# A nanobody against archaeal Ribonuclease P protein component 4

Our target was Ribonuclease P protein component 4, from Archaea: MGSKSARRNYGKTRNAVASVASERFQILIDQAKKMALTDEKLSRRYVSLARKISSRTKVRIPKESKMYLCKGCGLALIPGHNAKIRLHAHTTGIVISCLSCGVVKRYPVSAKTAASKGLVR

We began with this nanobody, numbered sequentially along its chain: EVQLVESGGGVVQPGGSLRLSCAASGFTSDDIDDYWYRQAAGIERELIATIFDDGSTRYVDSVKGRFTISRDNSENTMYLQMNSLRAEDTGLYYCARVDIDDIDKQYWGQGTLVTVSS

The structures were modeled and nothing was measured, so please take every effect on binding as a prediction.

## Arg58→Tyr

With Arg58→Tyr in place, predicted binding rose. In the binder's CDR2 loop, Arg58 had lain against the target's Leu99 and hydrogen-bonded to the backbone of its His81. Tyrosine gave up that bond and kept the leucine contact. Nearby, binder Phe52 gained a contact with target Arg86, and binder Ser56 a hydrogen bond to target Lys84, so the benefit may have come from the way the whole loop settled. This design became the parent sequence, the one we built on and compared against.

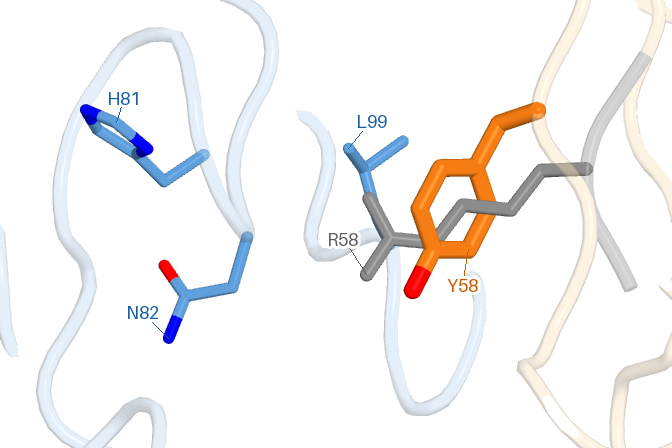
Arg58→Tyr, with the old side chain in gray, the new one in orange, and target His81, Asn82 and Leu99 in blue. These views use one predicted model apiece and draw its polar contacts as dashes; the text counts only contacts that most of the models share.

## Tyr58→Leu

Tyr58→Leu appeared to impair predicted binding severely. Tyrosine had rested against target Leu99, and you might expect a second leucine to suit that hydrophobic neighbor. Yet the binder could no longer be placed reliably, which left no contacts to explain the loss. Hydrophobicity alone was apparently not enough, and Tyr58 stayed.

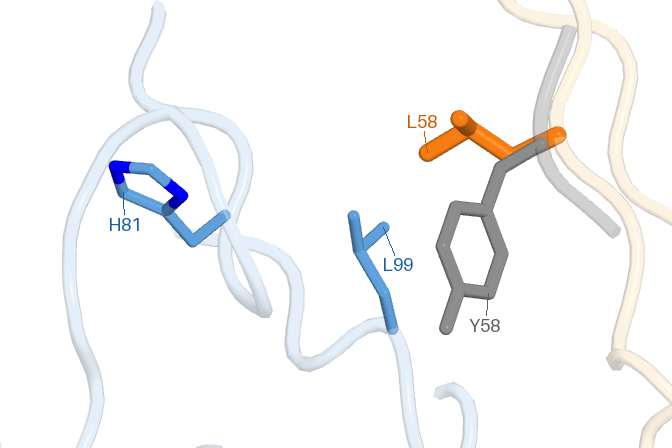
Tyr58→Leu beside target His81 and Leu99.

## Val98→Thr

Relative to the parent sequence, Val98→Thr seemed to favor complex formation in the model. This CDR3 residue made no lasting contact with the target before or after, so the contacts did not explain the gain. Threonine has valine's branched shape with a hydroxyl in place of one methyl, and an effect on the loop's conformation was one possibility. Thr98 was carried forward.

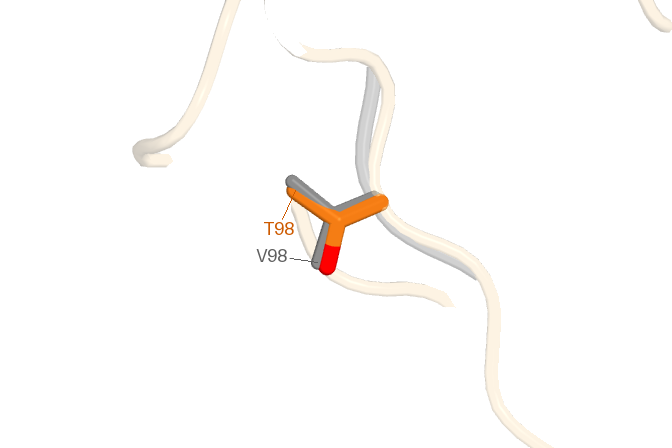
Val98→Thr, with no target residue near enough to be drawn.

## Asp101→Asn/Ile103→Val

Next came Asp101→Asn/Ile103→Val, which improved predicted affinity. In CDR3, Asp101 had hydrogen-bonded to target His88 and His90, and the neutral asparagine kept only the His88 bond. Valine, one carbon smaller than isoleucine, covered the same stretch of target strand: Val104, Lys105 and Arg106.

The binder's own Asp104 also gained a salt bridge to target Lys105. Perhaps that bridge supplied the improvement, but we could not credit either mutation separately. Both entered the parent sequence.

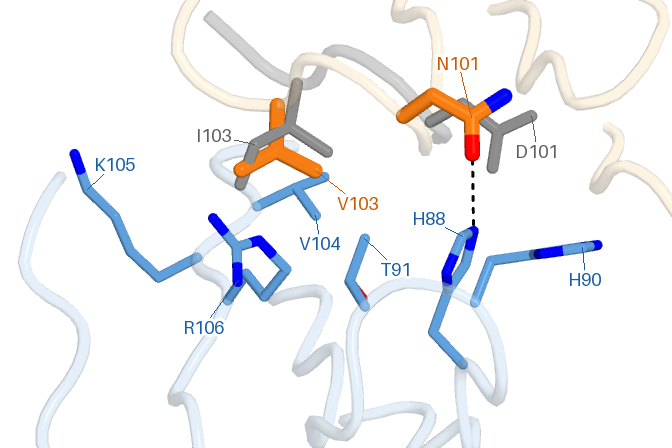
Asp101→Asn/Ile103→Val with target His88, His90, Thr91, Val104, Lys105 and Arg106.

## Tyr35→Phe

Carrying Tyr35→Phe, the binder formed a weaker predicted interaction than the parent sequence did. Tyr35, in CDR1, had lain over target Gly102 and hydrogen-bonded to its backbone. Phenylalanine kept the contact but had no hydroxyl for the bond, and a new contact between binder Thr98 and target Val104 did not compensate. Glycine leaves its backbone accessible, so this spot may have preferred a side chain with a polar end. We kept tyrosine.

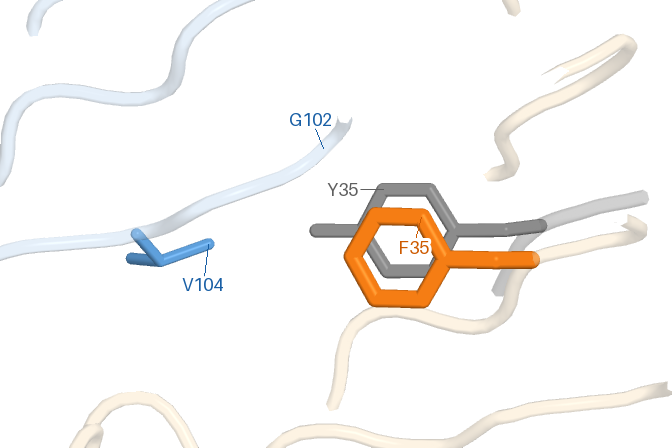
Tyr35→Phe beside target Gly102 and Val104.

## Tyr35→Arg/Val103→Phe

With Tyr35→Arg/Val103→Phe in place, computed binding fell. Arginine preserved both the contact with target Gly102 and the backbone hydrogen bond. Phe103, however, lost valine's hold on target Val104, Lys105 and Arg106, although binder Asp104 gained some packing against that lysine. The ring may have been too bulky to lie along the strand, but this design alone could not separate the mutations. Neither was kept.

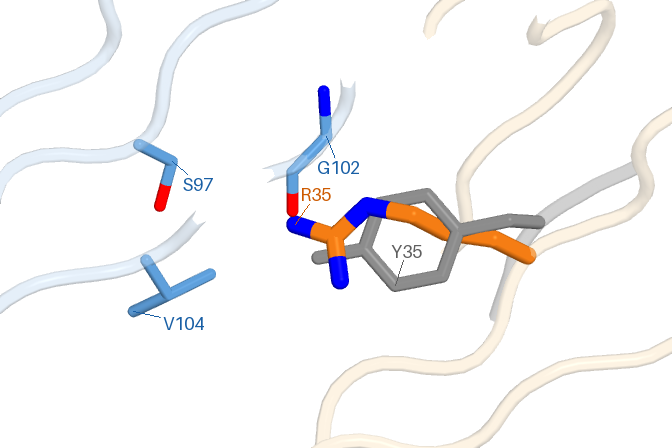
Tyr35→Arg with target Ser97, Gly102 and Val104.

## Tyr58→Ser/Asn101→Thr

Tyr58→Ser/Asn101→Thr appeared to have essentially no effect on predicted binding. The small serine only grazed target Leu99, while Thr101 traded the hydrogen bond to target His88 for a contact with target Thr91. Either both mutations were tolerated or one offset the other. In this combination, at least, the binder managed without a ring at position 58. The parent sequence stayed as it was.

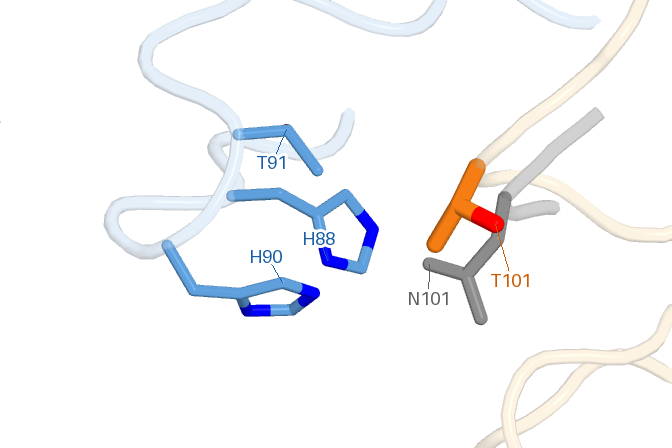
Asn101→Thr near target His88, His90 and Thr91.

## Asp33→Glu/Phe52→Ile

Compared with the parent sequence, Asp33→Glu/Phe52→Ile was predicted to disfavor complex formation strongly. Asp33, in CDR1, had formed a salt bridge with target Arg86, and Phe52, in CDR2, had leaned on target Lys84 and Leu99. The variant gave no trustworthy bound arrangement. Glutamate keeps the charge but reaches farther, and isoleucine replaces a flat ring with a branched chain, so either could have spoiled the fit. Both were dropped.

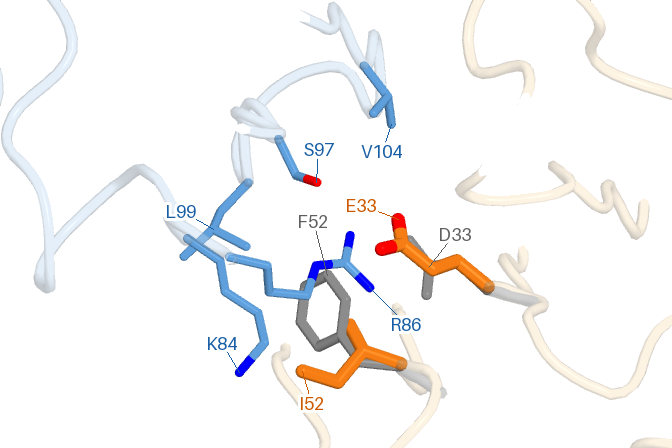
Asp33→Glu/Phe52→Ile laid onto the earlier design's pose, with target Lys84, Arg86, Ser97, Leu99 and Val104.

## Tyr35→Phe/Tyr58→Phe

As for Tyr35→Phe/Tyr58→Phe, it weakened predicted affinity. Both rings kept their target partners, Gly102 and Leu99 respectively, and binder Thr98 again reached target Val104. The hydrogen bond to the Gly102 backbone was gone. Since Tyr35→Phe had been unfavorable alone, it could have accounted for this result, and we learned little about the hydroxyl of Tyr58. Both tyrosines remained.

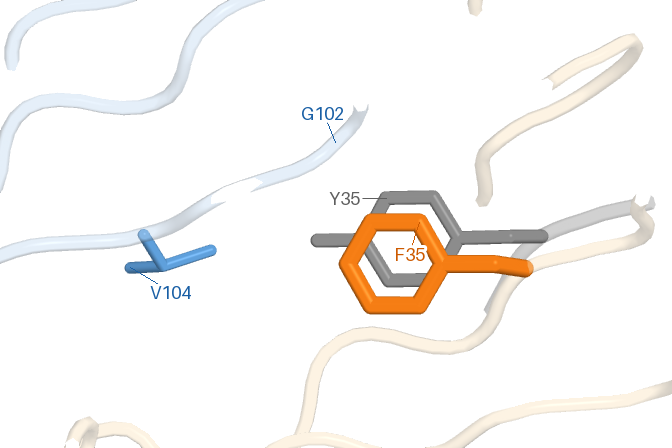
Tyr35→Phe with target Gly102 and Val104.

## Phe52→Val/Tyr58→Gln

Carrying Phe52→Val/Tyr58→Gln, the binder had a far weaker modeled interaction than the parent sequence. Both CDR2 rings had touched target Leu99, with Phe52 also meeting target Lys84, and without them the binder's position was uncertain. A small valine and a polar glutamine plausibly left too little surface to cover that leucine, though we could not apportion the loss. This design was set aside.

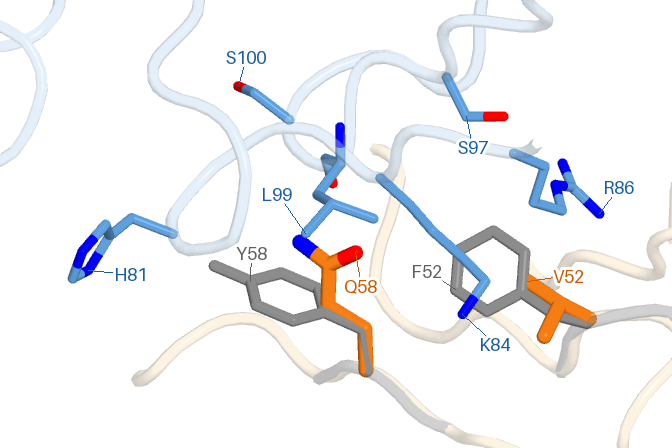
Phe52→Val/Tyr58→Gln laid onto the earlier design's pose, near target residues including His81, Lys84, Arg86 and Leu99.

## Tyr35→Arg/Phe52→Tyr

With Tyr35→Arg/Phe52→Tyr in place, predicted binding dropped. Arg35 still touched target Gly102, but it made no backbone hydrogen bond and brought its positive charge close to target Arg86. Tyr52 kept the contacts with target Lys84 and Leu99 and added one with Arg86, so touching more residues was no guarantee of a gain. Either mutation might have been responsible on this evidence alone, and neither went forward.

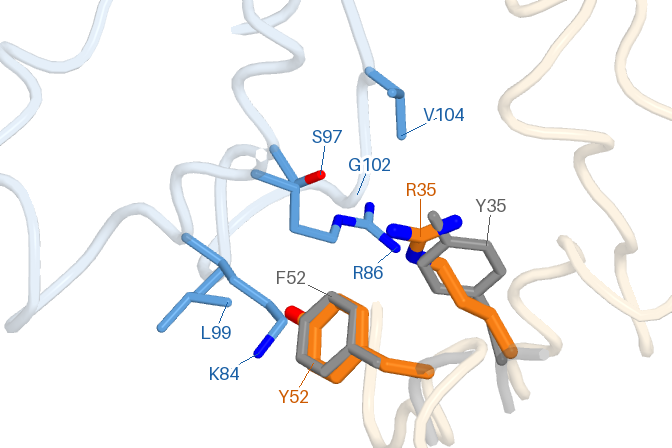
Tyr35→Arg/Phe52→Tyr among target Lys84, Arg86, Ser97, Leu99, Gly102 and Val104.

## Asp31→Leu

Asp31→Leu appeared to leave computed binding about the same. This CDR1 aspartate had only brushed target His88, and leucine found no regular partner. The position probably lay too far toward the rim of the interface for either charge or hydrophobicity to matter much. The parent sequence retained Asp31.

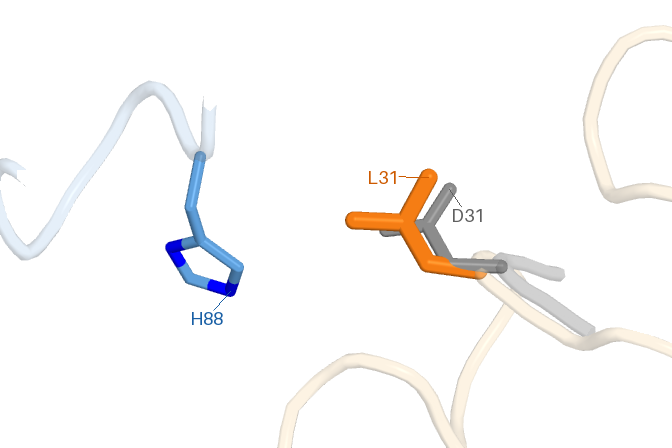
Asp31→Leu near target His88.

## Tyr35→Arg

Relative to the parent sequence, Tyr35→Arg seemed to leave modeled complex formation largely unaffected. Arginine stayed against target Gly102, lost the backbone hydrogen bond and sat near the like charge of target Arg86, while binder Thr98 picked up target Val104. So that bond was apparently dispensable with arginine, whose polar end may have suited the site better than phenylalanine's bare ring.

Now think back to the two pairs containing this mutation. Their losses pointed toward Val103→Phe and Phe52→Tyr, at least in the company of Arg35. With no gain here, Tyr35 stayed.

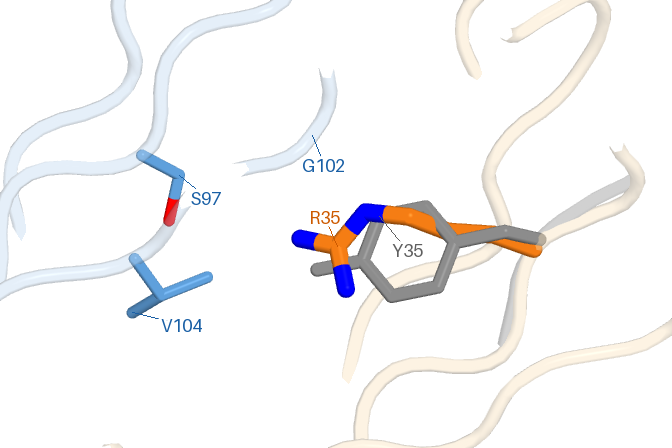
Tyr35→Arg beside target Ser97, Gly102 and Val104.

## Phe52→Met

Then came Phe52→Met, which weakened predicted affinity. Methionine held on to target Lys84 but lost target Leu99, and over in CDR3 the salt bridge from binder Asp104 to target Lys105 disappeared too. A flexible chain presumably spanned the lysine and leucine less well than a broad, rigid ring. We kept Phe52.

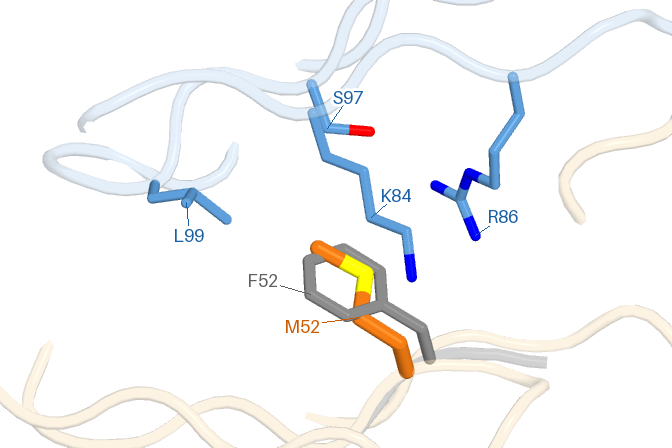
Phe52→Met with target Lys84, Arg86, Ser97 and Leu99.

## Asp33→Ala/Asp54→Arg

Carrying Asp33→Ala/Asp54→Arg, the binder was expected to interact far more weakly than the parent sequence. The two aspartates had formed salt bridges with target Arg86 and Lys84, respectively. Alanine removed one negative charge and arginine reversed the other, a likely mismatch for this basic patch. No dependable complex emerged to check that reading, and both mutations were discarded.

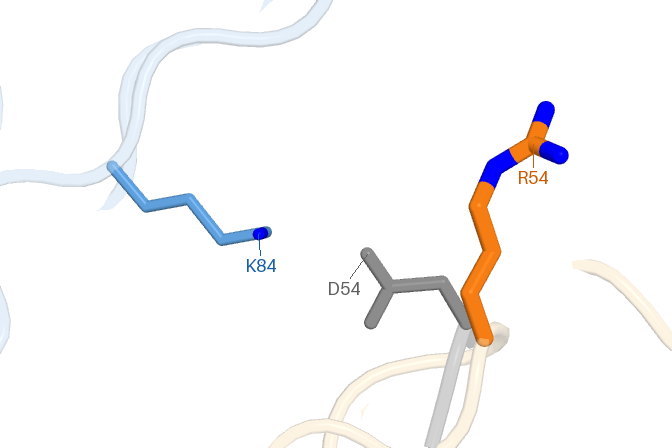
Asp54→Arg laid onto the earlier design's pose, beside target Lys84.

## Asp53→Arg/Asp104→Leu

With Asp53→Arg/Asp104→Leu in place, predicted binding fell sharply. Binder Asp53 had paired with target Arg86, and binder Asp104 with target Lys105. Both bridges vanished, and the binder docked differently: Arg53 paired with target Asp30, while Leu104 nestled among target Ile29, Ser65, Tyr68 and Leu69. Those contacts looked chemically sensible, but more likely reflected a loss of the original fit than a useful alternative. The aspartates stayed.

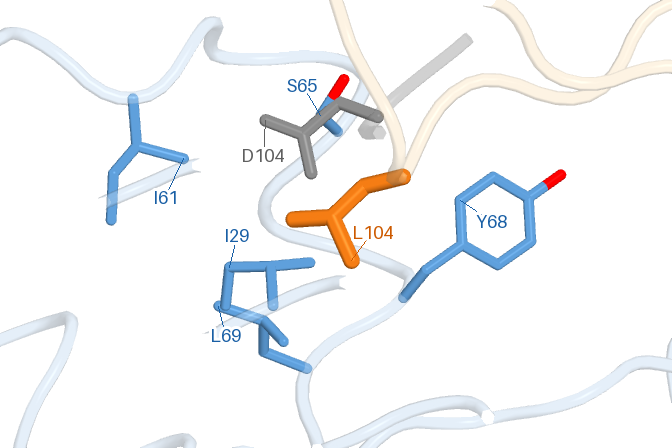
Asp104→Leu, with the old binder laid onto the new pose, near target Ile29, Ile61, Ser65, Tyr68 and Leu69.

## Asp33→Ser/Phe52→Tyr

Asp33→Ser/Phe52→Tyr appeared to impair modeled binding greatly. Serine could not replace the salt bridge to target Arg86, and tyrosine added a hydroxyl to the ring that had met target Lys84 and Leu99. The binder had no reliable placement. Every design that altered Asp33 fared very poorly, which suggested an important role, though each also carried a second mutation. Neither change was adopted.

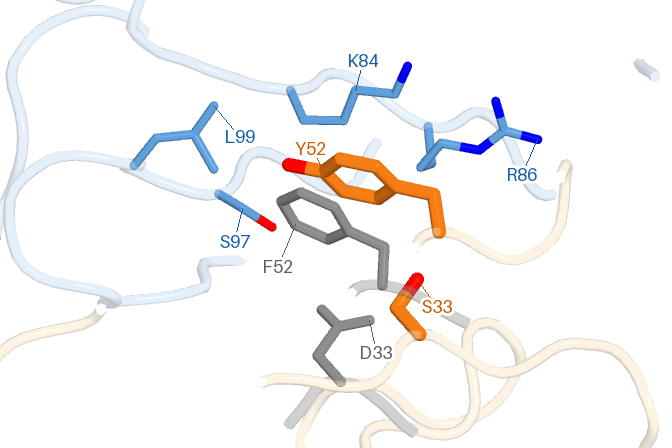
Asp33→Ser/Phe52→Tyr with target Lys84, Arg86, Ser97 and Leu99.

## Arg58→Tyr/Val98→Thr/Asp101→Asn/Ile103→Val

The best design overall carried these four mutations: EVQLVESGGGVVQPGGSLRLSCAASGFTSDDIDDYWYRQAAGIERELIATIFDDGSTYYVDSVKGRFTISRDNSENTMYLQMNSLRAEDTGLYYCARTDINDVDKQYWGQGTLVTVSS

It was predicted to bind far better than the starting nanobody, with moderate confidence in the modeled interface.

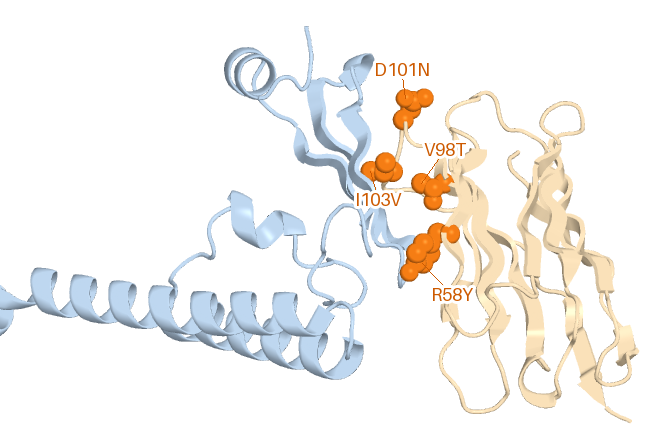
The whole final complex, with the target in pale blue, the binder in pale orange and the side chains that differ from the start as orange spheres.

So what did this target want? The predictions favored acidic side chains facing its basic strands: binder Asp33 and Asp53 at Arg86, Asp54 at Lys84, and Asp104 at Lys105. They favored phenylalanine at binder position 52, spanning target Lys84 and Leu99, and tyrosine at 58, although serine was tolerated there alongside Thr101. In CDR3, aliphatic residues suited the surface, with Ile100 against target Arg86, His88 and Val95, and Val103 along target residues 104 to 106. Threonine was preferred at 98 without any lasting contact.

Around that core, binder Ser56 and Asn101 hydrogen-bonded to target Lys84 and His88. Binder Tyr35 and the framework's Tyr37 bonded to the backbone of target Gly102 and Cys101, while framework Leu47 rested on the same target loop. Position 35 seemed to want a polar end, whether tyrosine's or arginine's.

The predictions argued against phenylalanine at binder position 35, methionine at 52 and leucine at 58. From paired mutations, and so less certainly, they also argued against other replacements for Phe52, a bulky ring at 103, and any change to the aspartates that formed salt bridges with the target.